Target, MIP18 family-like domain-containing protein from bacteria: MNTPKKKIQEIKNQLKQVLDPELKVNIVDLGLVYNIAYDLAQRKVHIQMTLTTIGCPLGPMIEKEVKEKLKDIEGIKEIEVELVWEPAWNQNMITEEGKQQLKFGW

Starting nanobody, numbered sequentially along the chain: QVQLQESGGGLVQAGGSLRLSCAASGSSSKLLRMGWYRQAPGKQRELVAVIIPLIPLYADSVKGRFTISRDNAKNTVYLQMDSLRPEDTAVYYCNAHERGGEYKEYWGQGTQVTVSS

Co-folded model of the target and the binder:
């Protein structure tokens, strides 16, 4: 039986493979993932995340990529991606690695 | 093809300010990343600041003193340089990258900034 903490860590690692298609930096390092929850009993993942602007047309593509990256993780039956707008995203949420990629990854 | 033209360089006393401009012309509506690099004599060219598309990022050495901004209607990027120091003396180059997978890159000719003590 996998512990929730171990599963959340595995999920976060997979989310680091999901890129913003314009900025080409992963959504974790852009600060777009606000919460990762795993319900062991229901085997359900709940991702709370945002986008850099409300109504970004890339939102559905990013949600699809999140579900694709998580679908094969053992112990996951259901994946929910919730787009939230509070707190509003701002550039200070970008991690140091995200800033390095934006500055030097071109 | 995109062309980048810098302006605003010059001679200034330490503690002073300058504002650099870089106007993009040609097929410039595709530019995603714009920014500034600098090169001092005998040194490698280094990043100063970039803006992507409106997220500003700075080298540690200029953070808090320099401000990059962008006017998309004019396809122009600005570098406001405050609290200038002699070590900021360099040729400043405008740089831009296009949107898309190929990331076509453009450079300006450079503008000299000289900060006297």
């Amino acid at each position: 039986m996998n512990t929730p903490k171990k599963k959340i860590q595995e999920i976060k690692n997979q989310l680091k493979q999901v890129l913003d298609p314009e900025l080409k930096v992963n959504i974790v390092d852009l600060g777009l993932v606000y919460n990762i929850a795993y319900d062991l009993a229901q085997r359900k993942v709940h991702i709370q995340m945002t986008l850099t602007t409300i109504g970004c047309p890339l939102g559905p593509m990013i949600e699809k990529e999140v579900k694709e990256k998580l679908k094969d993780i053992e112990g996951i039956k259901e994946i929910e991606v919730e787009l939230v707008w509070e707190p509003a995203w701002n550039q200070n949420m970008i991690t140091e690695e995200g800033k390095q990629q934006l500055k030097f990854g071109w | 093809q995109v062309q980048l033209q810098e302006s605003g360089g010059g001679l200034v006393q330490a503690g002073g300010s300058l504002r650099l401009s870089c106007a993009a012309s040609g097929s410039s509506s595709k530019l995603l990343r714009m920014g500034w690099y600098r090169q001092a004599p005998g040194k490698q060219r280094e990043l100063v600041a970039v803006i992507i598309p409106l997220i500003p990022l700075y080298a540690d050495s200029v953070k808090g003193r320099f401000t990059i901004s962008r006017d998309n209607a004019k396809n122009t990027v600005y570098l406001q340089m405050d609290s200038l120091r002699p070590e900021d003396t360099a040729v400043y180059y405008c740089n831009a990258h296009e949107r898309g997978g190929e990331y076509k890159e453009y450079w300006g000719q450079g503008t000299q900034v000289t900060v006297s003590s």

All structures and binding effects described here are computed, not measured.

## Variant 1: Tyr103Trp

When introduced into this binder, Tyr103Trp is predicted to impair binding severely. The original CDR3 tyrosine packs against target Lys24 and Trp106, whereas the variant has no reliable pose. The larger, rigid indole may fit poorly between these side chains. Tyr103 is retained.

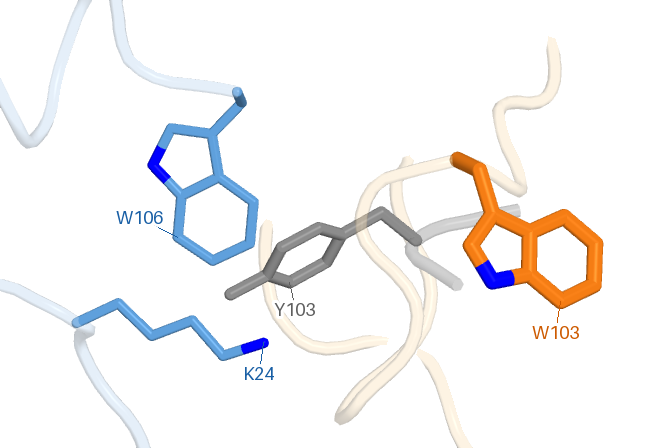
Tyr103Trp overlaid on the earlier pose, with the old side chain gray, the new one orange, and target Lys24 and Trp106 blue. Throughout, dashed lines are the polar contacts of just the one model drawn; the discussion ignores those that don't recur across predictions.

## Variant 2: Arg99Lys

Arg99Lys is predicted to destabilize the complex greatly. In CDR3, Arg99 forms a salt bridge with target Glu22, and with lysine the binder cannot be placed confidently. Positive charge alone thus appears insufficient, perhaps because the bridge depends on arginine's reach and flat guanidinium group. Arg99 stays.

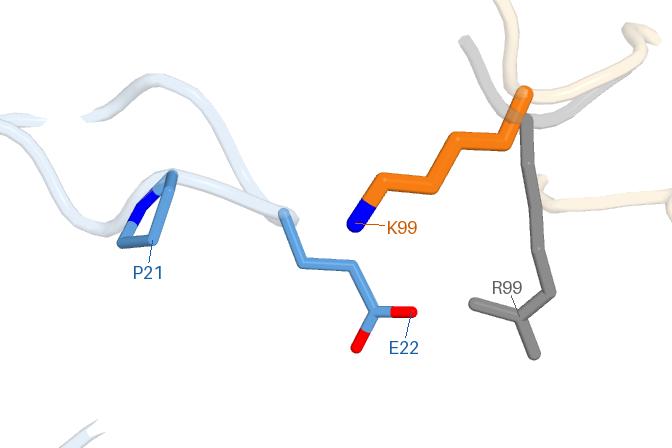
Arg99Lys overlaid on the earlier pose near target Pro21 and Glu22.

## Variant 3: Ile52Leu and Arg99Glu

For predicted binding, the combination of Ile52Leu and Arg99Glu is highly detrimental. Ile52 in CDR2 normally rests against target Leu102 and Trp106, while Arg99 pairs with target Glu22. No dependable pose emerges. Replacing a salt bridge with two facing acids is a plausible cause, but the altered branching at binder position 52 could also contribute. Neither edit is kept.

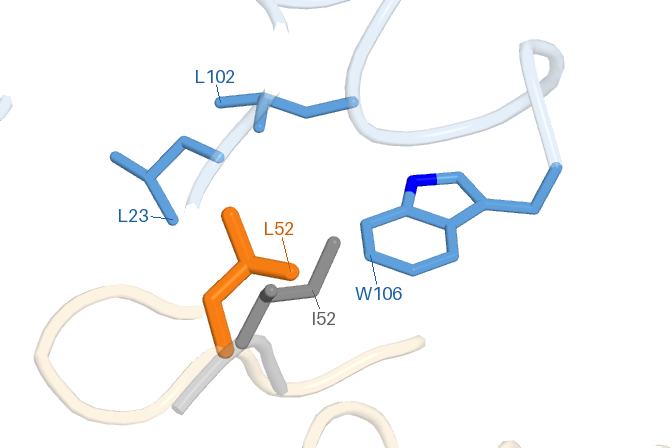
Ile52Leu overlaid on the earlier pose near target Leu23, Leu102 and Trp106.

## Variant 4: Leu57Tyr

Introducing Leu57Tyr sharply weakens predicted binding. This CDR2 leucine lies against the target's helical residues Lys99, Leu102 and Lys103, where the lysines' hydrocarbon stems can provide a nonpolar surface. With tyrosine the pose is uncertain, suggesting that a long, flat ring suits this surface poorly. The edit is dropped.

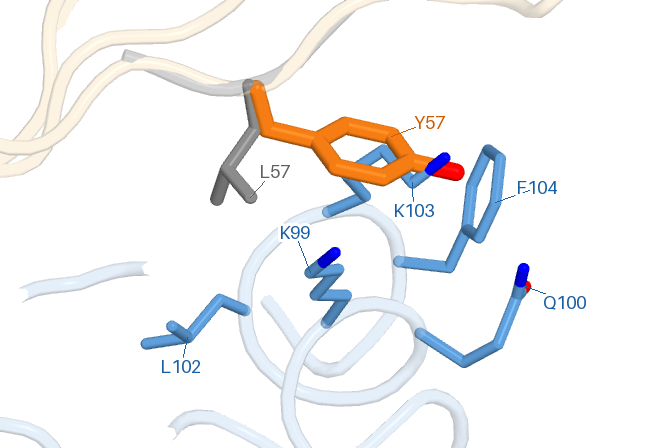
Leu57Tyr overlaid on the earlier pose near target Lys99, Leu102 and Lys103.

## Variant 5: Gly101Asp

Gly101Asp destabilizes the modelled complex. The CDR3 glycine has no consistent contact with the target. Aspartate gains a salt bridge to target Lys24, but binder Tyr103 stops packing against that same lysine. The exposed charge pair may be worth less than the packing it displaces, and the edit is not adopted.

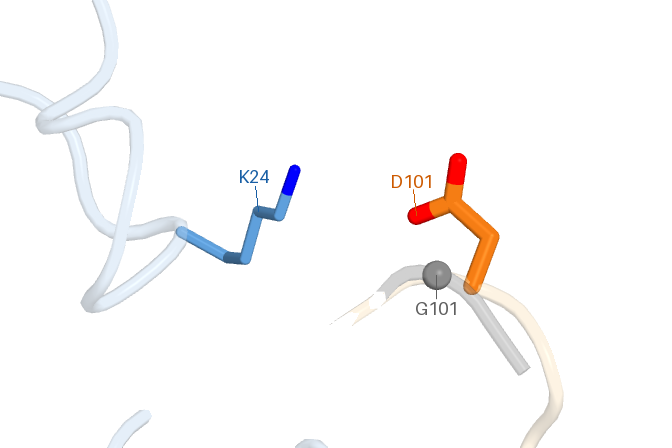
Gly101Asp beside target Lys24.

## Variant 6: Leu57Arg

As far as predicted binding goes, Leu57Arg is strongly detrimental. Leucine's packing on target Lys99, Leu102 and Lys103 gives way to an unresolved pose. Arginine would bring a long, positively charged side chain between two lysines, probably adding repulsion to a poor fit. Leu57 remains.

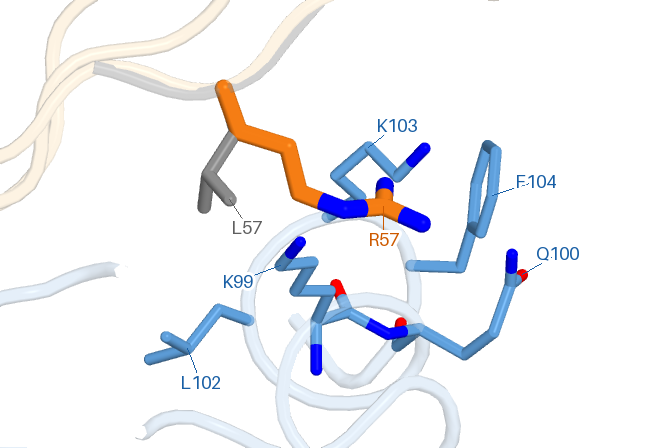
Leu57Arg overlaid on the earlier pose near target Lys99, Leu102 and Lys103.

## Variant 7: Leu57His

In this binder, Leu57His is expected to impair binding severely. The prediction again settles on no arrangement to replace leucine's contacts with the target helix. Histidine is smaller than tyrosine and usually uncharged, so size and charge are unlikely to be the whole explanation. The site seems to prefer an aliphatic side chain, and leucine is kept.

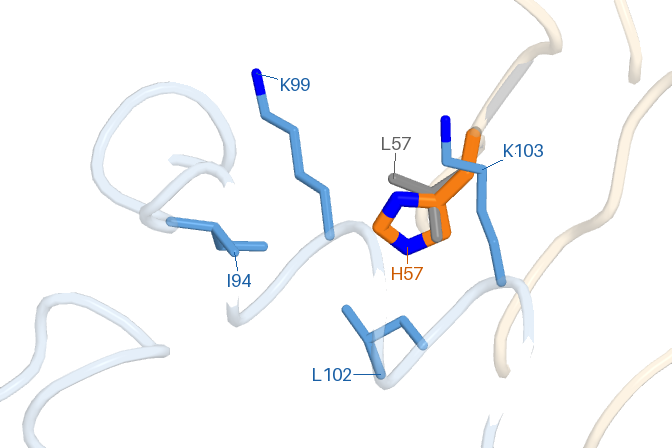
Leu57His overlaid on the earlier pose near target Ile94, Lys99, Leu102 and Lys103.

## Variant 8: Gly101Pro

Gly101Pro is predicted to stabilize the complex. Neither glycine nor proline makes a steady target contact here, so the contacts do not explain the gain. Proline restricts the backbone and may hold CDR3 in a useful shape without competing for target Lys24 as aspartate might. This variant becomes the best design so far.

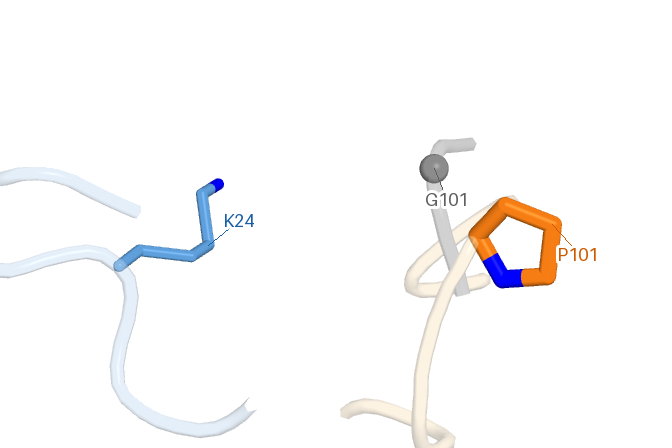
Gly101Pro near target Lys24.

## Variant 9: Leu32Glu

Leu32Glu is detrimental to predicted binding. Leu32 in CDR1 packs against target Glu22 and Trp106, whereas glutamate only grazes target Glu22 and Lys24. The pose shifts: binder Ile55 leaves target Gln91 and meets Glu22, Leu23 and Thr52, while binder Val50 and Ile52 lose target Lys103 and Leu102, respectively. Removing nonpolar cover from the tryptophan and placing an acid near another acid probably both count against the edit. Leu32 is retained.

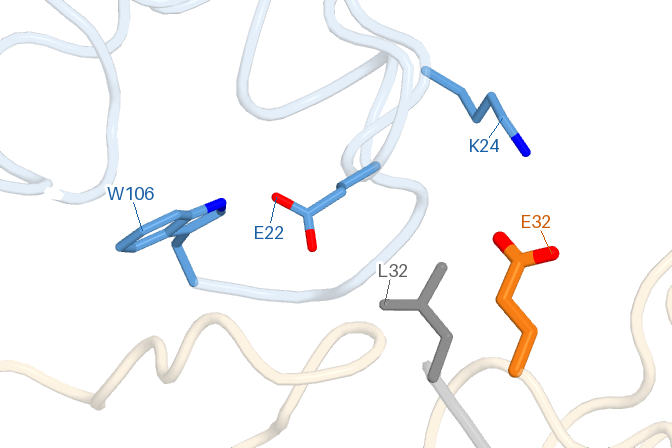
Leu32Glu near target Glu22, Lys24 and Trp106.

## Variant 10: Ile55His

Introduced into the best design so far, Ile55His greatly weakens predicted binding. The CDR2 isoleucine sits against target Trp89, Gln91 and Ile94, and the histidine variant has no trustworthy pose. A polar ring is probably a poor substitute for a branched hydrocarbon in this largely nonpolar patch. Ile55 stays.

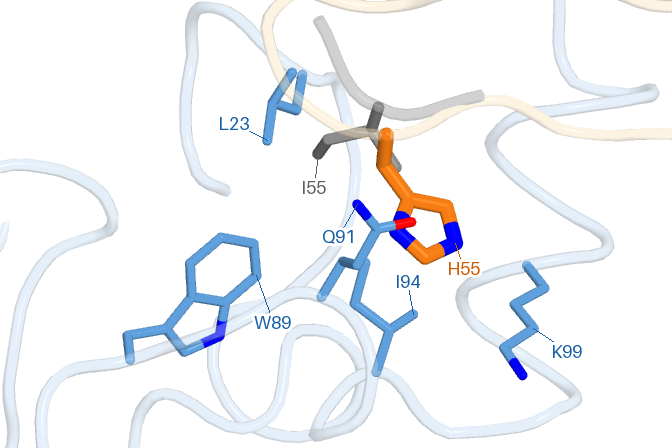
Ile55His overlaid on the earlier pose near target Trp89, Gln91 and Ile94.

## Variant 11: Leu57Ala and Arg99Ile

Together, Leu57Ala and Arg99Ile destabilize the predicted complex. The binder adopts a different pose, with Ala57 against target Leu102 and Trp106, away from the two lysines that leucine contacts. At binder position 99, the salt bridge to target Glu22 is replaced by isoleucine packing on target Trp89. Both original residues may help set the orientation, but their effects cannot be separated here. Both edits are discarded.

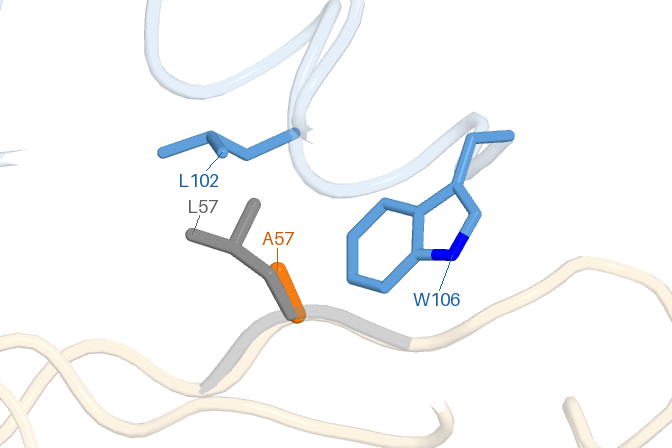
Leu57Ala near target Leu102 and Trp106, with the old binder overlaid on the new pose.

## Variant 12: Leu54Gln and Pro56Ile

For predicted binding, Leu54Gln with Pro56Ile is beneficial. Both lie in CDR2. Leu54 has no persistent target contact, while glutamine lightly touches target Thr52, Thr53, Trp89 and Gln91. Pro56 only brushes target Gln91, whereas Ile56 hydrogen-bonds to it through the binder's backbone. Elsewhere, binder Ile55 gains packing on target Leu102, and binder Tyr103 gains a hydrogen bond to the backbone of target Glu22. Binder Val50 loses target Lys103, and binder Ile52 loses target Leu102 and Trp106.

Replacing proline frees a backbone NH and relaxes the loop, while glutamine may suit the partly polar surface nearby. Neither edit can be credited alone, and both enter the best design so far.

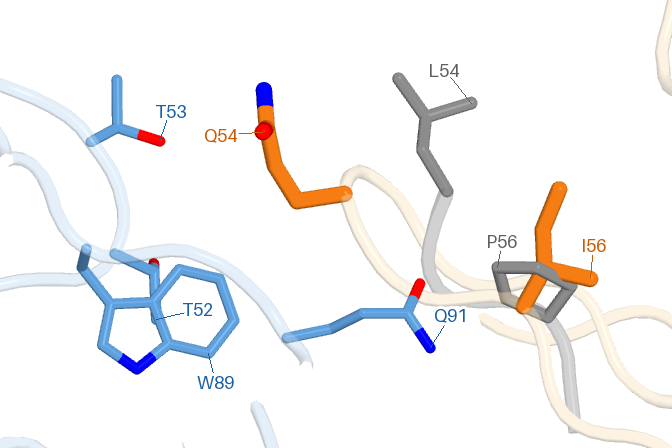
Leu54Gln and Pro56Ile near target Thr52, Thr53, Trp89 and Gln91.

## Variant 13: Arg33Ile and Tyr103Met

When introduced together, Arg33Ile and Tyr103Met are predicted to impair binding severely. Arg33 in CDR1 hydrogen-bonds to the backbone of target Leu102 and Lys103, and binder Tyr103 to that of target Pro21 and Glu22. Both pack on target Trp106, and the tyrosine also on target Lys24. The variant cannot be positioned reliably. Neither new side chain can donate a hydrogen bond, so either loss could be responsible. The pair is rejected.

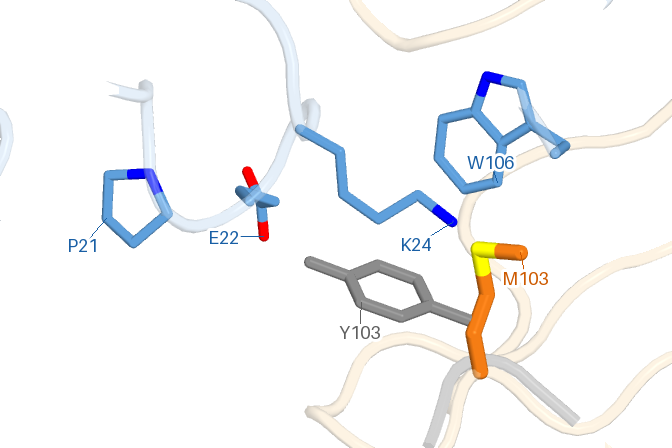
Tyr103Met overlaid on the earlier pose near target Pro21, Glu22, Lys24 and Trp106.

## Variant 14: Ile55Tyr

Ile55Tyr greatly destabilizes the computed complex. Isoleucine now packs against target Trp89, Ile94 and Leu102, and no convincing pose is found with tyrosine. As with histidine, a flat ring bearing a polar group probably matches this hydrophobic cluster poorly. The edit is not carried forward.

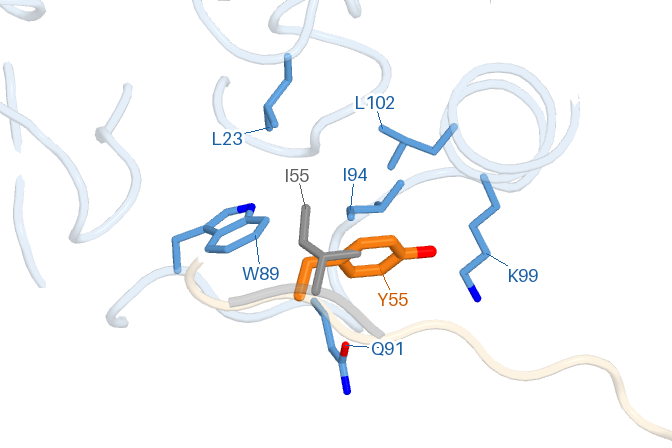
Ile55Tyr near target Trp89, Ile94 and Leu102.

## Variant 15: Ile55Leu

As far as predicted binding goes, Ile55Leu is highly detrimental. Leucine keeps target Trp89 but exchanges Ile94 and Leu102 for Thr52, and the pose shifts. Binder Ile52 picks up target Glu22 and Leu23, and binder Leu57 picks up target Gln91. However, binder Leu32 loses target Trp106, and binder Arg33 loses its hydrogen bonds to the backbone of target Leu102 and Lys103. Since leucine and isoleucine are isomers, the position appears to need isoleucine's particular branching as well as its hydrophobicity. Ile55 is kept.

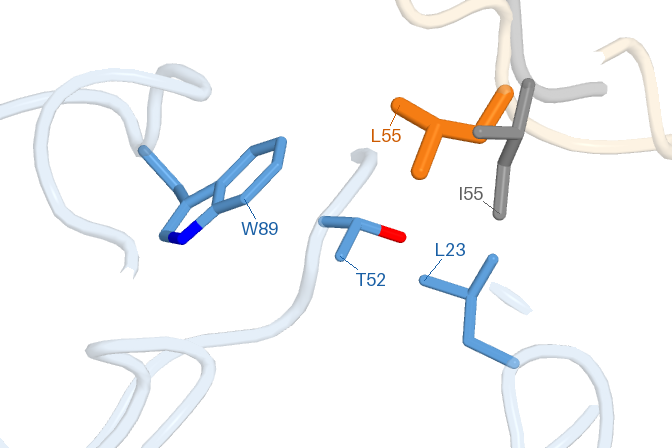
Ile55Leu near target Leu23, Thr52 and Trp89, with the old binder overlaid on the new pose.

## Variant 16: Tyr58Phe

In this binder, Tyr58Phe has essentially no effect on predicted binding. This CDR2 residue hydrogen-bonds to target Lys103 through its own backbone, and phenylalanine preserves the bond. The hydroxyl therefore seems dispensable. The best design so far retains tyrosine.

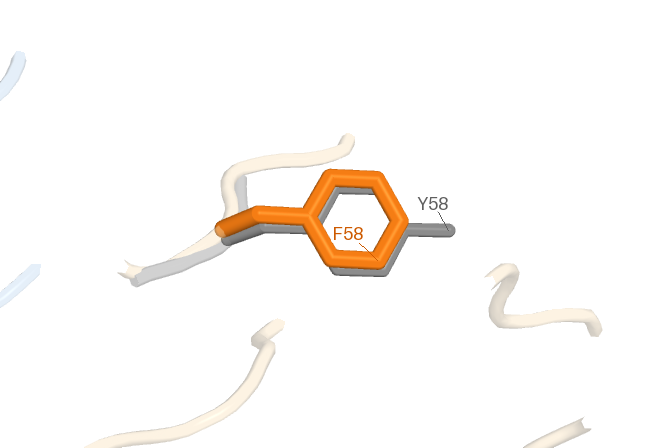
Tyr58Phe, with no target residue close enough to be drawn.

## Variant 17: Arg33Phe and Ile55Leu

Combining Arg33Phe and Ile55Leu is predicted to destabilize the complex greatly. Phenylalanine cannot supply arginine's hydrogen bonds to the backbone of target Leu102 and Lys103, and leucine alters the side chain that packs on target Trp89, Ile94 and Leu102. The pose is undetermined. Ile55Leu already carries a large penalty alone, so the effect of Arg33Phe remains unknown. Neither edit is adopted.

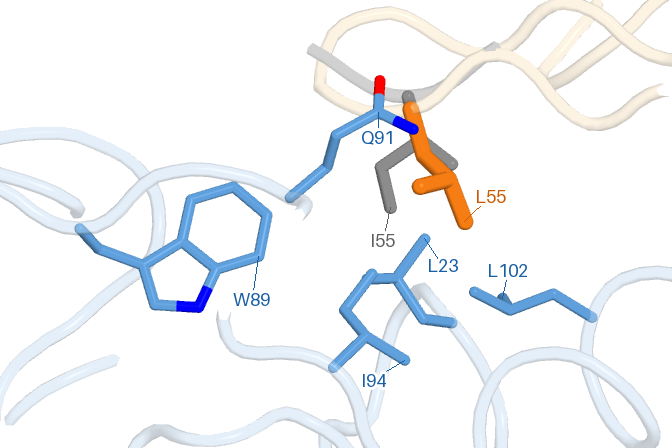
Ile55Leu overlaid on the earlier pose near target Trp89, Ile94 and Leu102.

## Variant 18: Tyr103Arg

Tyr103Arg is beneficial for predicted binding. Arginine preserves the packing on target Lys24 and Trp106, and exchanges tyrosine's hydrogen bonds to the backbone of target Pro21 and Glu22 for bonds to that of Leu23 and Gly105. Binder Ile52 regains target Trp106, binder Pro53 packs on target Ile54, and binder Gln54 hydrogen-bonds to the backbone of target Thr53.

Unlike the rigid tryptophan, a flexible arginine may be able to lie along the target's side chains while reaching backbone carbonyls in both loops. This apparently outweighs its proximity to the like-charged target Lys24. The edit is kept.

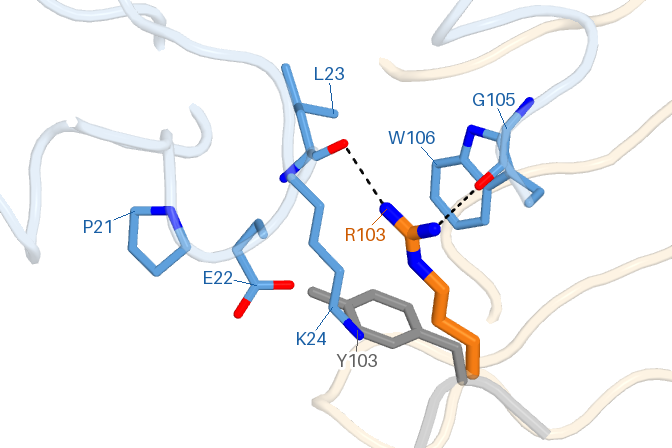
Tyr103Arg near target Leu23, Lys24, Gly105 and Trp106.

## The resulting design

The best design overall carries Leu54Gln, Pro56Ile, Gly101Pro and Tyr103Arg. It is predicted to bind far better than the starting nanobody, with a confidently modelled interface.

Final sequence: QVQLQESGGGLVQAGGSLRLSCAASGSSSKLLRMGWYRQAPGKQRELVAVIIPQIILYADSVKGRFTISRDNAKNTVYLQMDSLRPEDTAVYYCNAHERGPERKEYWGQGTQVTVSS

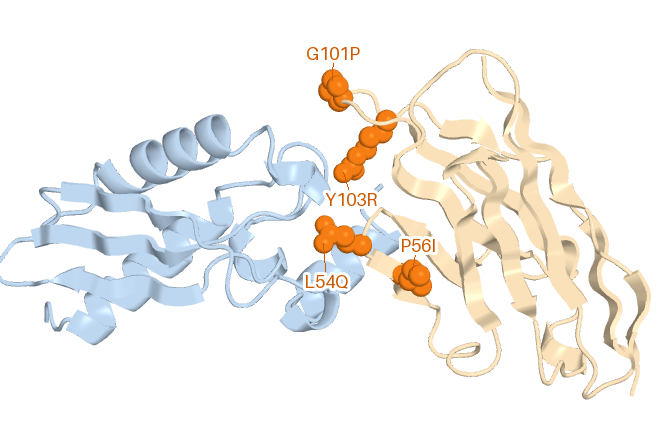
The final complex, with the target pale blue, the binder pale orange and the side chains that differ from the start as orange spheres.

## What the predictions favor

The target's C-terminal Trp106 is a focus of the modelled interface, contacted by binder Leu32, Arg33, Ile52, His97 and Arg103. Beside it, the predictions favor precisely shaped aliphatic residues: Ile55 against target Trp89, Ile94 and Leu102, and Leu57 against target Lys99, Leu102 and Lys103. Framework Leu47, never varied, adds packing on target Lys103 and Phe104.

Polar binding is predicted to rely on arginine at binder position 99 for target Glu22, and on arginine at 103 for the backbone of target Leu23 and Gly105. Binder Arg33 likewise engages the backbone of target Leu102 and Lys103, although it is never edited alone. Gln54 and Ile56 are favored as a pair, hydrogen-bonding to target Thr53 and Gln91, respectively. Proline suits binder position 101, whose backbone bonds to target Lys24 in the final model. Position 58 also binds through its backbone and accepts tyrosine or phenylalanine.

The predictions argue against the rings tried at binder positions 55 and 57, arginine at 57, tryptophan at 103, and the acids tried at 32 and 101. They also disfavor the seemingly conservative Arg99Lys and Ile55Leu, suggesting that this target requires the right side-chain geometry as well as the right charge or hydrophobicity.